Designing an antibody against PilZ

The target was the bacterial pilus assembly protein PilZ: MAEKRNINRYRKRLQLRFGENGPAHMAFTEDISESGLFIRTSRVYPPNTNLEIELLSIEDDELVNMKGVVMWAKAVPSALLRTAKKSGMGVKITNITSGEECYNKLLD

The starting antibody Fv, numbered sequentially along each chain (H: marks heavy residues, L: light ones, and target residues have no prefix): VH: QVQLVQSGAEVKKPGASVKVSCKASGYTKSPYSIHWVRQAPGQGLEWMGWIIFQLGTTNYAQKFQGRVTMTRDTSISTAYMELSRLRSDDTAVYYCARSIIFALSPTNAGFTYWGQGTLVTVSS VL: DIQMTQSPSSLSASVGDRVTITCRASQSIDYELNWYQQKPGKAPKLLIYAAFLLRSGVPSRFSGSGSGTDFTLTISSLQPEDFATYYCQQSYSDPTTFGQGTKVEIK

Backbone model:
């Protein structure tokens, strides 16, 4: 899956907010693609959780509002912080409610 | 892309009022806040308050409550800051700065664009 | 209100030096800290937002780190154009607050 070239993934660290009942929690992307985000966070939701996401493009001075669903989640306890492992969630984008053109510019 | 252009320098006497304008140019799709920040000669940055440009709602630093009024005119993309009952220690450069409203918060993002500053001198 | 304390208030350094400026918040602000550079007679410029994200066009010798209460701005190899005053700002809660500034001067 990871080494396959079916979907381009772009390593971009972007500031966002996310949550189940509104984008309350701050986090960052590790990478983005046409269909999904890797959100790096210790605050993970279980798979199949629907999320509201507000992604900040500081360069375009614009927000991208989207809805997604958690496809996988990985929590790394604080005792393992010295490992190369990263806590976070793979989120599939189900809808971009505003800022789609801005999001497409970020896929570079 | 976005530029904030402020009105020119002003010289005022104690007790007077000053109103500084901040005109935005360039297109933006997302809601934003305009912050006013002043800097006395040789001193640091002092936040005065914000206005949510699309809504007109404001929040003022306690120090300026009762003396500052922030307004805007959406038809000309201009924000205003008025400071009344001026004192000599109000002498400063007054900046406007813009922040995108992120997570419904006018303070939650960095100030990406700044005006050039407006020197207000209060002298007797 | 969240108070932001910068250290040092000023420093003298030579071109090529590694410069470190710290900023401490009176309570946790997560990653919601911004760094600005201000040159004499000019408006501040946003360098770093969200503690560690560089704004486009900011040289890679600038870096930010920290979370919670303790934050650091580092210039890995000081250049002549980096002599300026640097401010931190918390954007976690209203009212937003600035540190008192750190003036970086030529030695």
């Amino acid at each position: 899956m990871a080494e396959k070239r079916n979907i381009n993934r772009y390593r971009k660290r972007l500031q966002l907010r996310f949550g189940e009942n509104g984008p309350a929690h701050m986090a960052f992307t590790e990478d983005i693609s046409e269909s999904g985000l890797f959100i790096r966070t210790s605050r993970v939701y279980p798979p199949n959780t629907n999320l509201e996401i507000e992604l900040l493009s500081i360069e375009d001075d614009e927000l991208v509002n989207m809805k997604g669903v958690v496809m996988w989640a990985k929590a790394v306890p604080s005792a393992l912080l010295r490992t190369a492992k990263k806590s976070g969630m793979g989120v599939k984008i189900t809808n971009i409610t505003s800022g789609e053109e801005c999001y497409n510019k970020l896929l570079d | 892309q976005v530029q904030l252009v402020q009105s020119g320098a002003e010289v005022k006497k104690p007790g007077a009022s000053v109103k500084v304008s901040c005109k935005a140019s360039g297109y933006t799709k997302s809601p934003y806040s305009i912050h006013w920040v002043r800097q006395a000669p040789g001193q640091g940055l002092e936040w005065m308050g914000w206005i949510i440009f699309q809504l007109g709602t404001t929040n003022y630093a306690q120090k300026f409550q009762g003396r500052v009024t922030m307004t805007r005119d959406t038809s000309i993309s201009t924000a205003y800051m008025e400071l009344s009952r001026l004192r000599s220690d109000d002498t400063a450069v007054y900046y406007c700065a813009r922040s995108i409203i992120f997570a419904l918060s006018p303070t939650n993002a960095g100030f990406t664009y700044w005006g050039q500053g407006t020197l207000v001198t209060v002298s007797s | 209100d969240i108070q932001m304390t910068q250290s040092p208030s000023s420093l003298s350094a030579s071109v090529g030096d590694r410069v470190t400026i710290t900023c401490r918040a009176s309570q946790s602000i997560d990653y919601e800290l911004n760094w600005y550079q201000q040159k004499p007679g000019k408006a501040p410029k946003l360098l770093i937002y969200a503690a560690f994200l560089l704004r486009s066009g900011v040289p890679s010798r600038f870096s930010g780190s920290g979370s919670g209460t303790d934050f650091t701005l580092t210039i890995s190899s000081l250049q002549p154009e980096d002599f300026a005053t640097y401010y931190c700002q918390q954007s976690y809660s209203d009212p937003t607050t600035f540190g008192q500034g750190t003036k970086v001067e030529i030695k």

Nothing was measured in a lab; all structures and effects on binding are a model's predictions.

1. Following H:Ile100 to Tyr and L:Tyr49 to Arg, the target was predicted to be bound far worse than by the starting design, which remained the incumbent. In CDR-H3, H:Ile100 had nestled among Leu56, Asp61, Glu62 and Leu63, while the framework residue L:Tyr49 lay against Ile58. The variant could not be placed reliably, leaving no new contacts to read. Crowding from the ring or a charge beside nonpolar Ile58 could have been responsible.

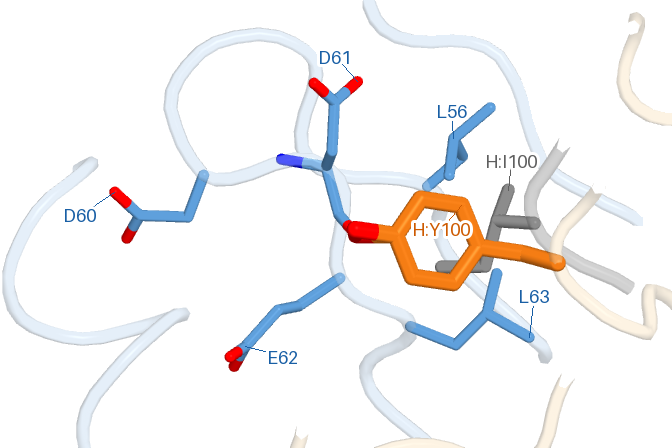
H:Ile100 to Tyr near Leu56, Asp61, Glu62 and Leu63, with the old side chain gray, the new one orange and target residues blue. Only one of the repeated predictions is pictured each time, with dashes for its possible hydrogen bonds; only those that persist from model to model count as bonds in the text.

2. L:Ala50 to Pro with L:Leu53 to Asn was likely a major setback. Both original CDR-L2 residues had rested on Phe28, with L:Ala50 also reaching Gln15 and L:Leu53 reaching Arg13. Again the model found no trustworthy arrangement. Proline may have distorted the loop, or asparagine may have been too polar for the aromatic patch.

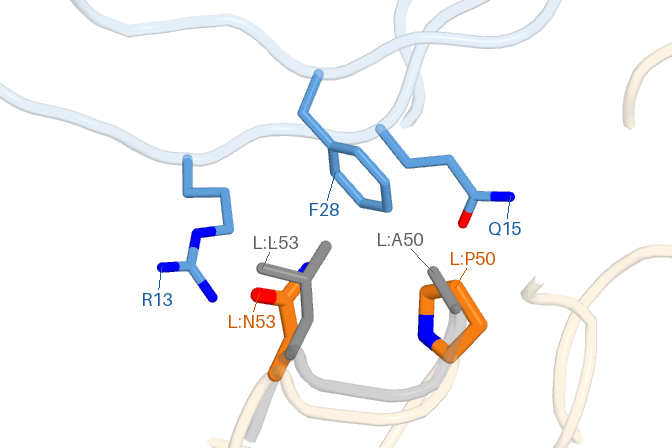
L:Ala50 to Pro and L:Leu53 to Asn near Arg13, Gln15 and Phe28.

3. Predicted affinity following H:Phe102 to Tyr turned out about the same, and the incumbent stayed. The new CDR-H3 ring kept the contacts with Gln15, Leu16, Arg17, Glu54, Leu56 and Leu63 and added a hydrogen bond to the Leu16 backbone. That bond may only have repaid the cost of taking a hydroxyl out of water.

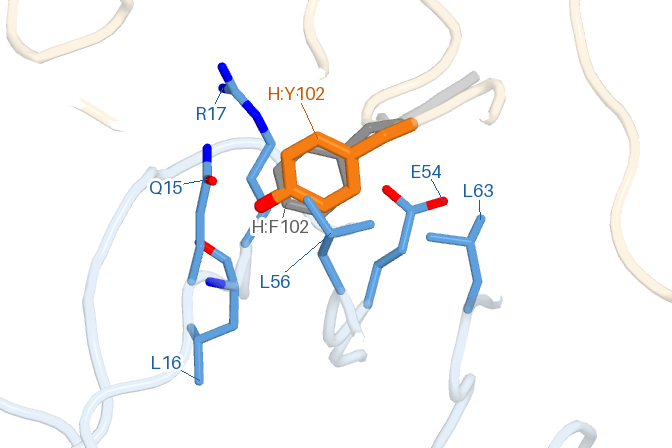
H:Phe102 to Tyr among Gln15, Leu16, Arg17, Glu54, Leu56 and Leu63.

4. The modeled complex suggested that H:Gly110 to Pro tightened binding, and this variant became the incumbent. Glycine had made no lasting contact, whereas proline settled against Ile58. Its ring offered nonpolar surface to a nonpolar partner and may also have stiffened CDR-H3 in a useful shape.

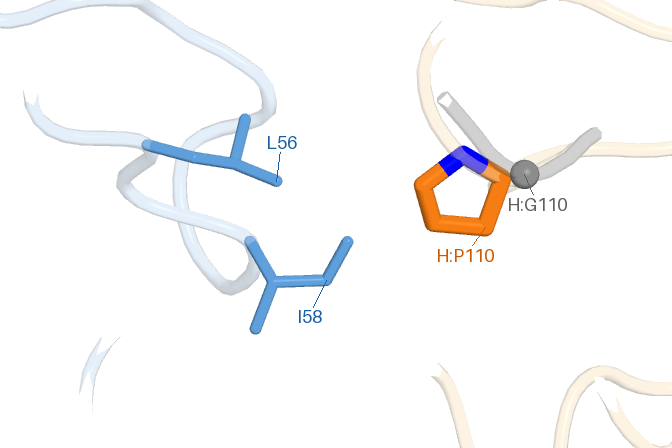
H:Gly110 to Pro beside Leu56 and Ile58.

5. Following H:Leu104 to Met, the target was expected to be bound about as well as by the incumbent, so leucine stayed. Neither side chain kept in touch with the target from this CDR-H3 position, which probably explains why exchanging two similar hydrophobic residues mattered little.

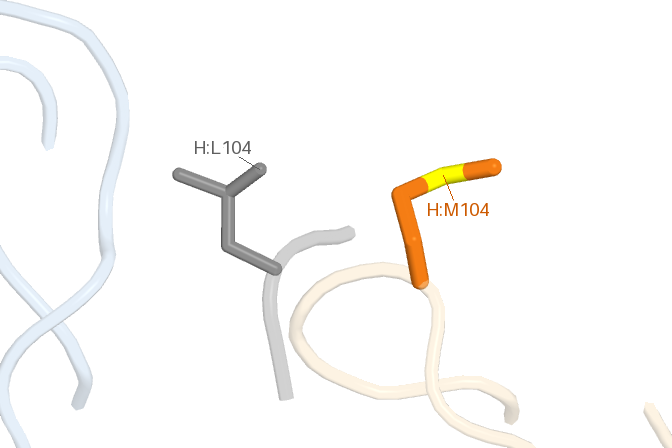
H:Leu104 to Met, with the old binder overlaid on the new pose and no target residue close enough to draw.

6. H:Lys29 to Tyr with L:Glu32 to Asp was likely an improvement, and both were carried forward. In CDR-H1, lysine had by now only grazed Glu62. Tyrosine lay against Glu62 and Gly99, hydrogen-bonded to the Leu63 backbone and used its own backbone to bond to Glu62. H:Arg98 also gained a bond to the Asp61 backbone. In CDR-L1, the shorter aspartate lost the salt bridge to Arg17 and just brushed Gln15. The contacts pointed toward tyrosine, but neither mutation was tested alone.

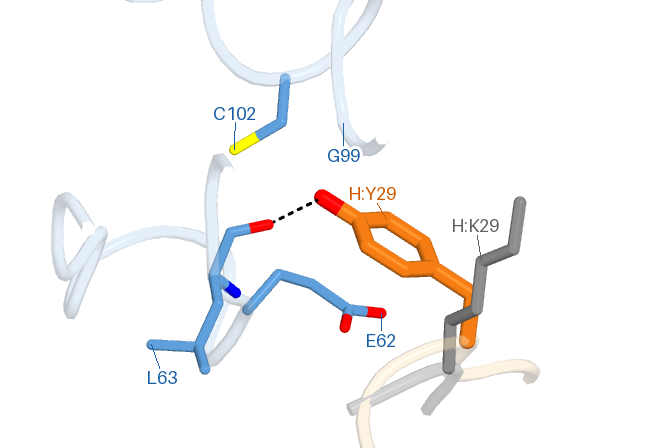
H:Lys29 to Tyr near Glu62, Leu63, Gly99 and Cys102.

7. Computed affinity following H:Thr107 to Ala and L:Phe52 to Ile turned out higher, making this variant the incumbent. Isoleucine kept phenylalanine's contact with Phe28, added one with Arg13 and formed a hydrogen bond to Arg13 through its own backbone. The smaller side chain may have let CDR-L2 sit closer. In CDR-H3, alanine merely skimmed Arg17 where threonine had made no steady contact, though it could still have contributed.

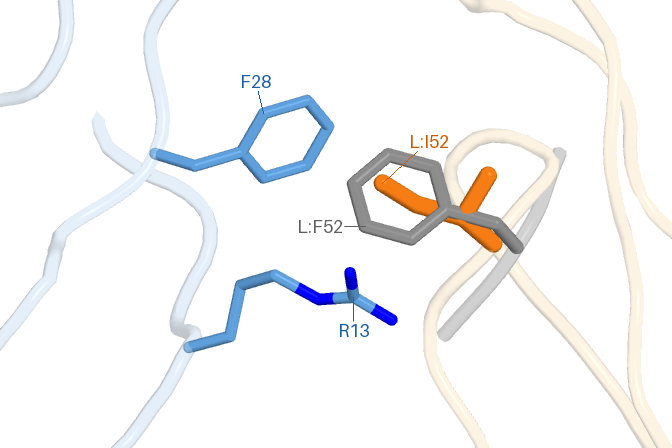
L:Phe52 to Ile beside Arg13 and Phe28.

8. The modeled complex suggested that H:Tyr27 to Glu with L:Tyr31 to Asp greatly loosened binding. Aspartate still met Met26 and Phe28, but put a charge where an aromatic ring had covered these nonpolar residues. Glutamate, like the tyrosine before it, hardly reached Glu62, yet brought like charges near each other. Nearby, H:Tyr29 lost its hold on Leu63 and Gly99. Either mutation could have hurt.

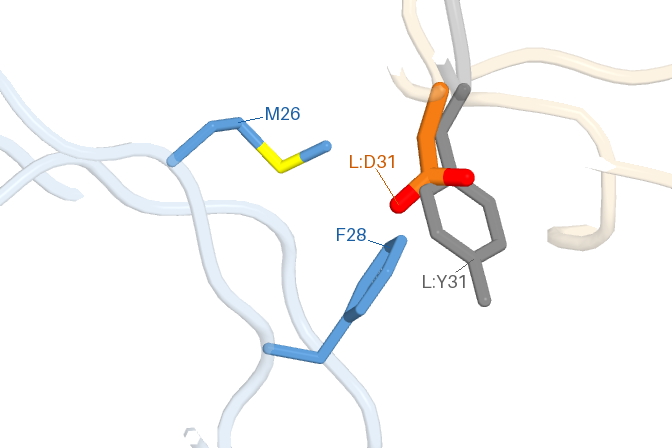
L:Tyr31 to Asp beside Met26 and Phe28.

9. Following H:Thr28 to Ile and L:Tyr31 to Leu, the target was predicted to be bound far worse than by the incumbent. Isoleucine touched Glu62 but could not make threonine's hydrogen bond to it, and H:Arg98 lost its bond to the Asp61 backbone. Leucine retained the contacts with Met26 and Phe28. This patch might prefer a broad ring to either replacement, although both variants also altered CDR-H1.

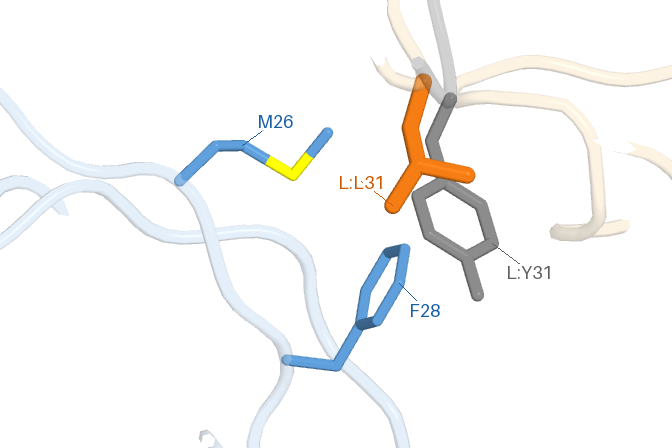
L:Tyr31 to Leu beside Met26 and Phe28.

10. H:Leu104 to Trp was likely a setback. In the current incumbent, leucine had come to lie on Gly22, Pro23 and Ala24. Tryptophan kept those contacts and extended to Asn21, so lost contact did not explain the result. The large, rigid ring may have fitted this turn awkwardly.

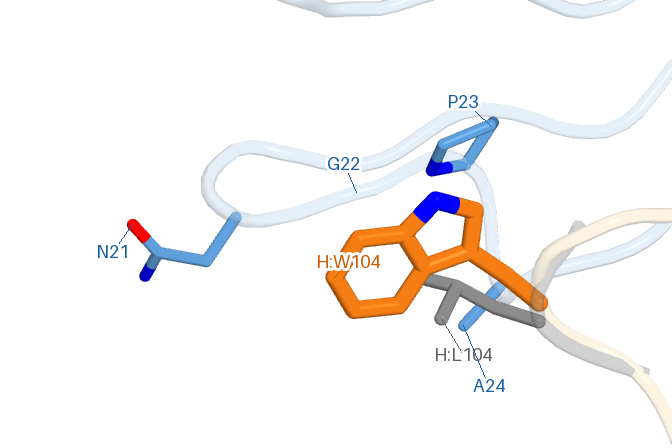
H:Leu104 to Trp along Asn21, Gly22, Pro23 and Ala24.

11. Predicted affinity following L:Ile52 to Asp and L:Leu53 to Tyr turned out much lower. Aspartate formed a salt bridge with Arg13 and tyrosine bonded to that residue's backbone, but both left Phe28. Position 53 also gave up Leu14 and Gln15. The new polar bonds apparently could not compensate for the lost nonpolar packing.

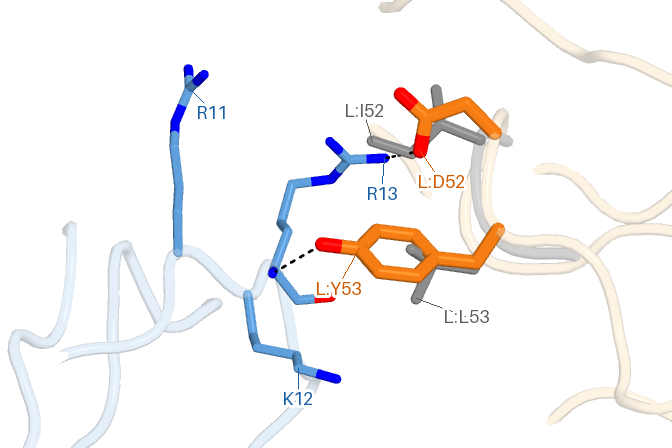
L:Ile52 to Asp and L:Leu53 to Tyr near Arg11, Lys12 and Arg13, with the old binder overlaid on the new pose.

12. The modeled complex suggested that H:Phe102 to Leu with L:Ile52 to Met weakened binding sharply. Leucine kept Glu54 and Leu63 but lost Arg17, while methionine kept Phe28 but lost both the packing and the hydrogen bond with Arg13. H:Leu104 also shifted away from Gly22 and Pro23. Since tyrosine had been tolerated at H:102, a flat ring beside Arg17 may matter, though methionine could equally have caused the drop.

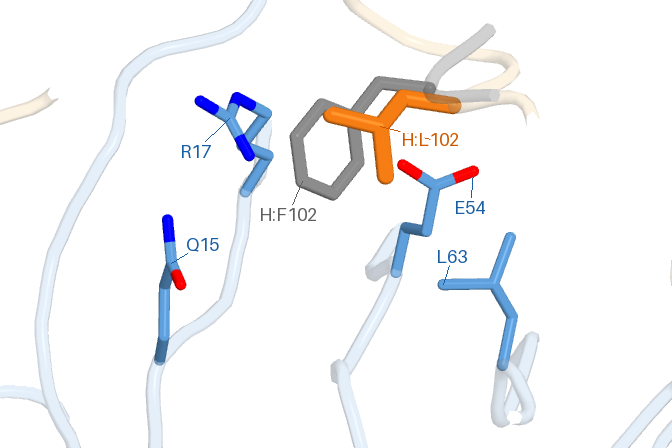
H:Phe102 to Leu near Gln15, Arg17, Glu54 and Leu63.

13. Following H:Ser30 to Asp and H:Tyr113 to Phe, the target was expected to be bound worse than by the incumbent. Aspartate kept a bond to the Leu63 backbone but lost both of serine's bonds to Glu62, and H:Thr28 and H:Tyr29 lost theirs to Glu62 too. Phenylalanine lay against Asp61 just as tyrosine had. Repulsion from Glu62 was a plausible cause, but was not isolated.

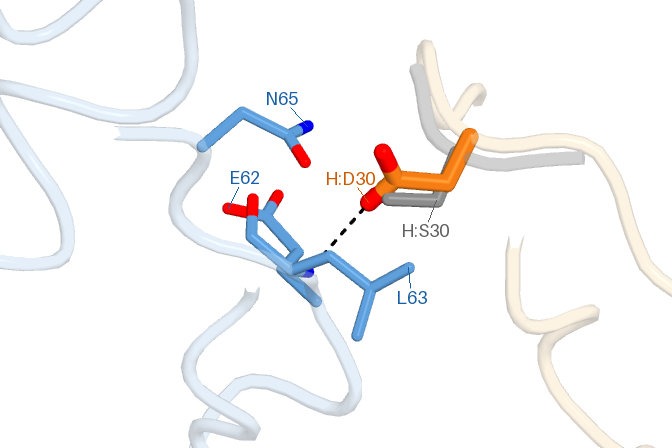
H:Ser30 to Asp near Glu62, Leu63 and Asn65.

14. H:Leu104 to Val with H:Ala107 to Leu was likely a step backward. The shorter valine only brushed Arg17, Pro23 and Ala24, replacing leucine's fuller contact with the turn. The larger residue at H:107 found no steady partner, and H:Ser105 came away from Arg17. Together the mutations seem to have seated the tip of CDR-H3 less well.

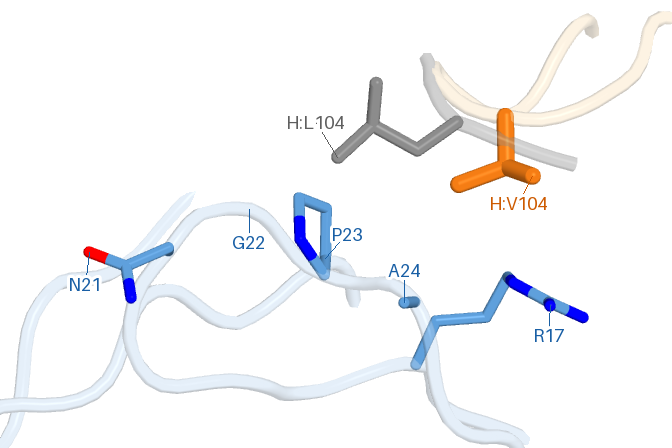
H:Leu104 to Val near Arg17 and the stretch from Asn21 to Ala24.

15. Computed affinity following L:Tyr49 to Asn turned out lower. Tyrosine had covered Leu56 and Ile58, whereas asparagine left both and hydrogen-bonded to Gln15. As a single mutation, this was more direct evidence that nonpolar cover here was worth more than a new polar bond.

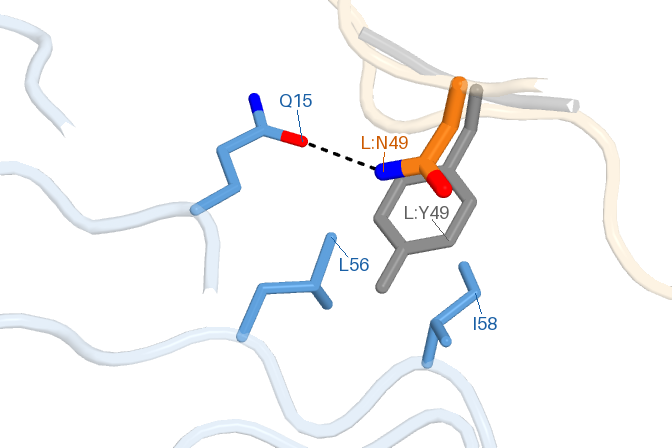
L:Tyr49 to Asn near Gln15, Leu56 and Ile58.

16. The modeled complex suggested that H:Leu104 to Arg left binding essentially unchanged, and the incumbent was kept. Arginine maintained the contacts with Gly22, Pro23 and Ala24 and added a bond to the Asn21 backbone. Its flexible stem probably stood in for leucine more easily than tryptophan or valine had.

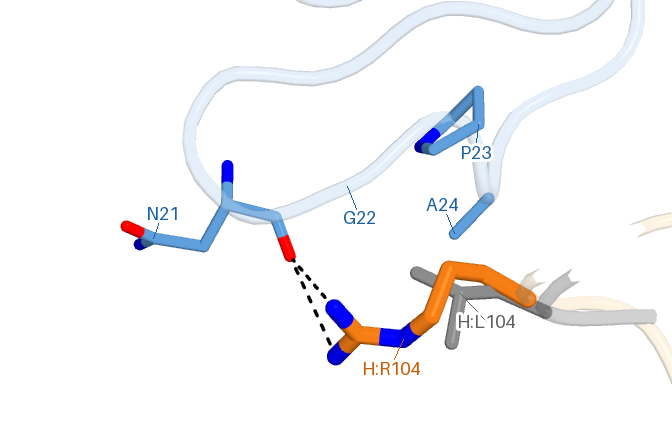
H:Leu104 to Arg along Asn21, Gly22, Pro23 and Ala24.

17. Following H:Arg98 to Val, the target was predicted to be bound far worse than by the incumbent. From the base of CDR-H3, arginine had held Asp61 through a salt bridge and a bond to its backbone. Short, uncharged valine made no lasting contact. H:Thr28 and H:Tyr29 also lost bonds to Glu62, and H:Tyr29 its bond to Leu63, suggesting that arginine steadied this whole region.

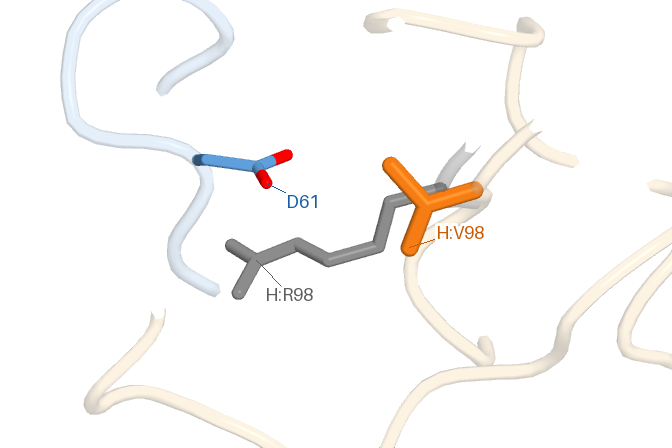
H:Arg98 to Val beside Asp61.

The best design was variant 7, predicted to bind far better than the start. It carried H:Lys29 to Tyr, H:Thr107 to Ala, H:Gly110 to Pro, L:Glu32 to Asp and L:Phe52 to Ile. In its confidently modeled complex, L:Asp32 did form a salt bridge with Arg17.

Its sequence was: VH: QVQLVQSGAEVKKPGASVKVSCKASGYTYSPYSIHWVRQAPGQGLEWMGWIIFQLGTTNYAQKFQGRVTMTRDTSISTAYMELSRLRSDDTAVYYCARSIIFALSPANAPFTYWGQGTLVTVSS VL: DIQMTQSPSSLSASVGDRVTITCRASQSIDYDLNWYQQKPGKAPKLLIYAAILLRSGVPSRFSGSGSGTDFTLTISSLQPEDFATYYCQQSYSDPTTFGQGTKVEIK

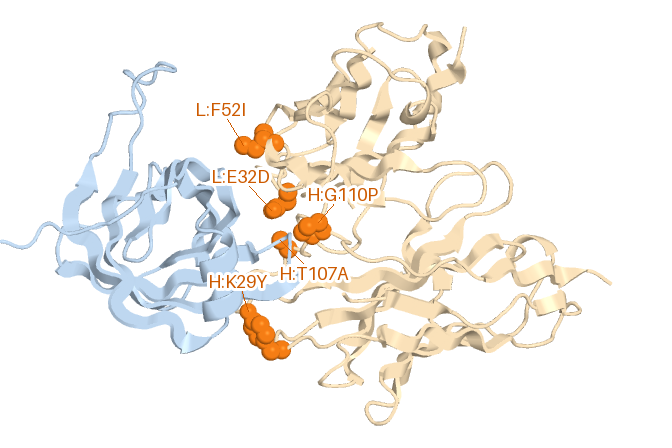
The whole final complex, with the target pale blue, the binder pale orange and side chains that differ from the start as orange spheres.

At the target's acidic Asp61 and Glu62, the predictions favored a positive charge and hydrogen-bonding partners: arginine at H:98, small hydroxyl side chains at H:28 and H:30, and tyrosine at H:29 reaching toward Leu63 and Gly99. Around Leu56 and Ile58 they favored nonpolar cover from proline at H:110 and tyrosine at L:49, with isoleucine at H:100 against Leu63. Met26 and Phe28 were best served by tyrosine at L:31 and compact hydrophobic residues at L:50, L:52 and L:53. An aromatic ring suited H:102 beside Arg17, while H:104 accepted leucine, methionine or arginine.

The predictions argued against removing H:Arg98, placing acids near Glu62, putting tryptophan at H:104, and trading nonpolar packing for an extra hydrogen bond or salt bridge. The preferences at H:98, H:104, H:110 and L:49 rested on single mutations, as did the tolerance for tyrosine at H:102; the rest came from paired mutations and were less certain.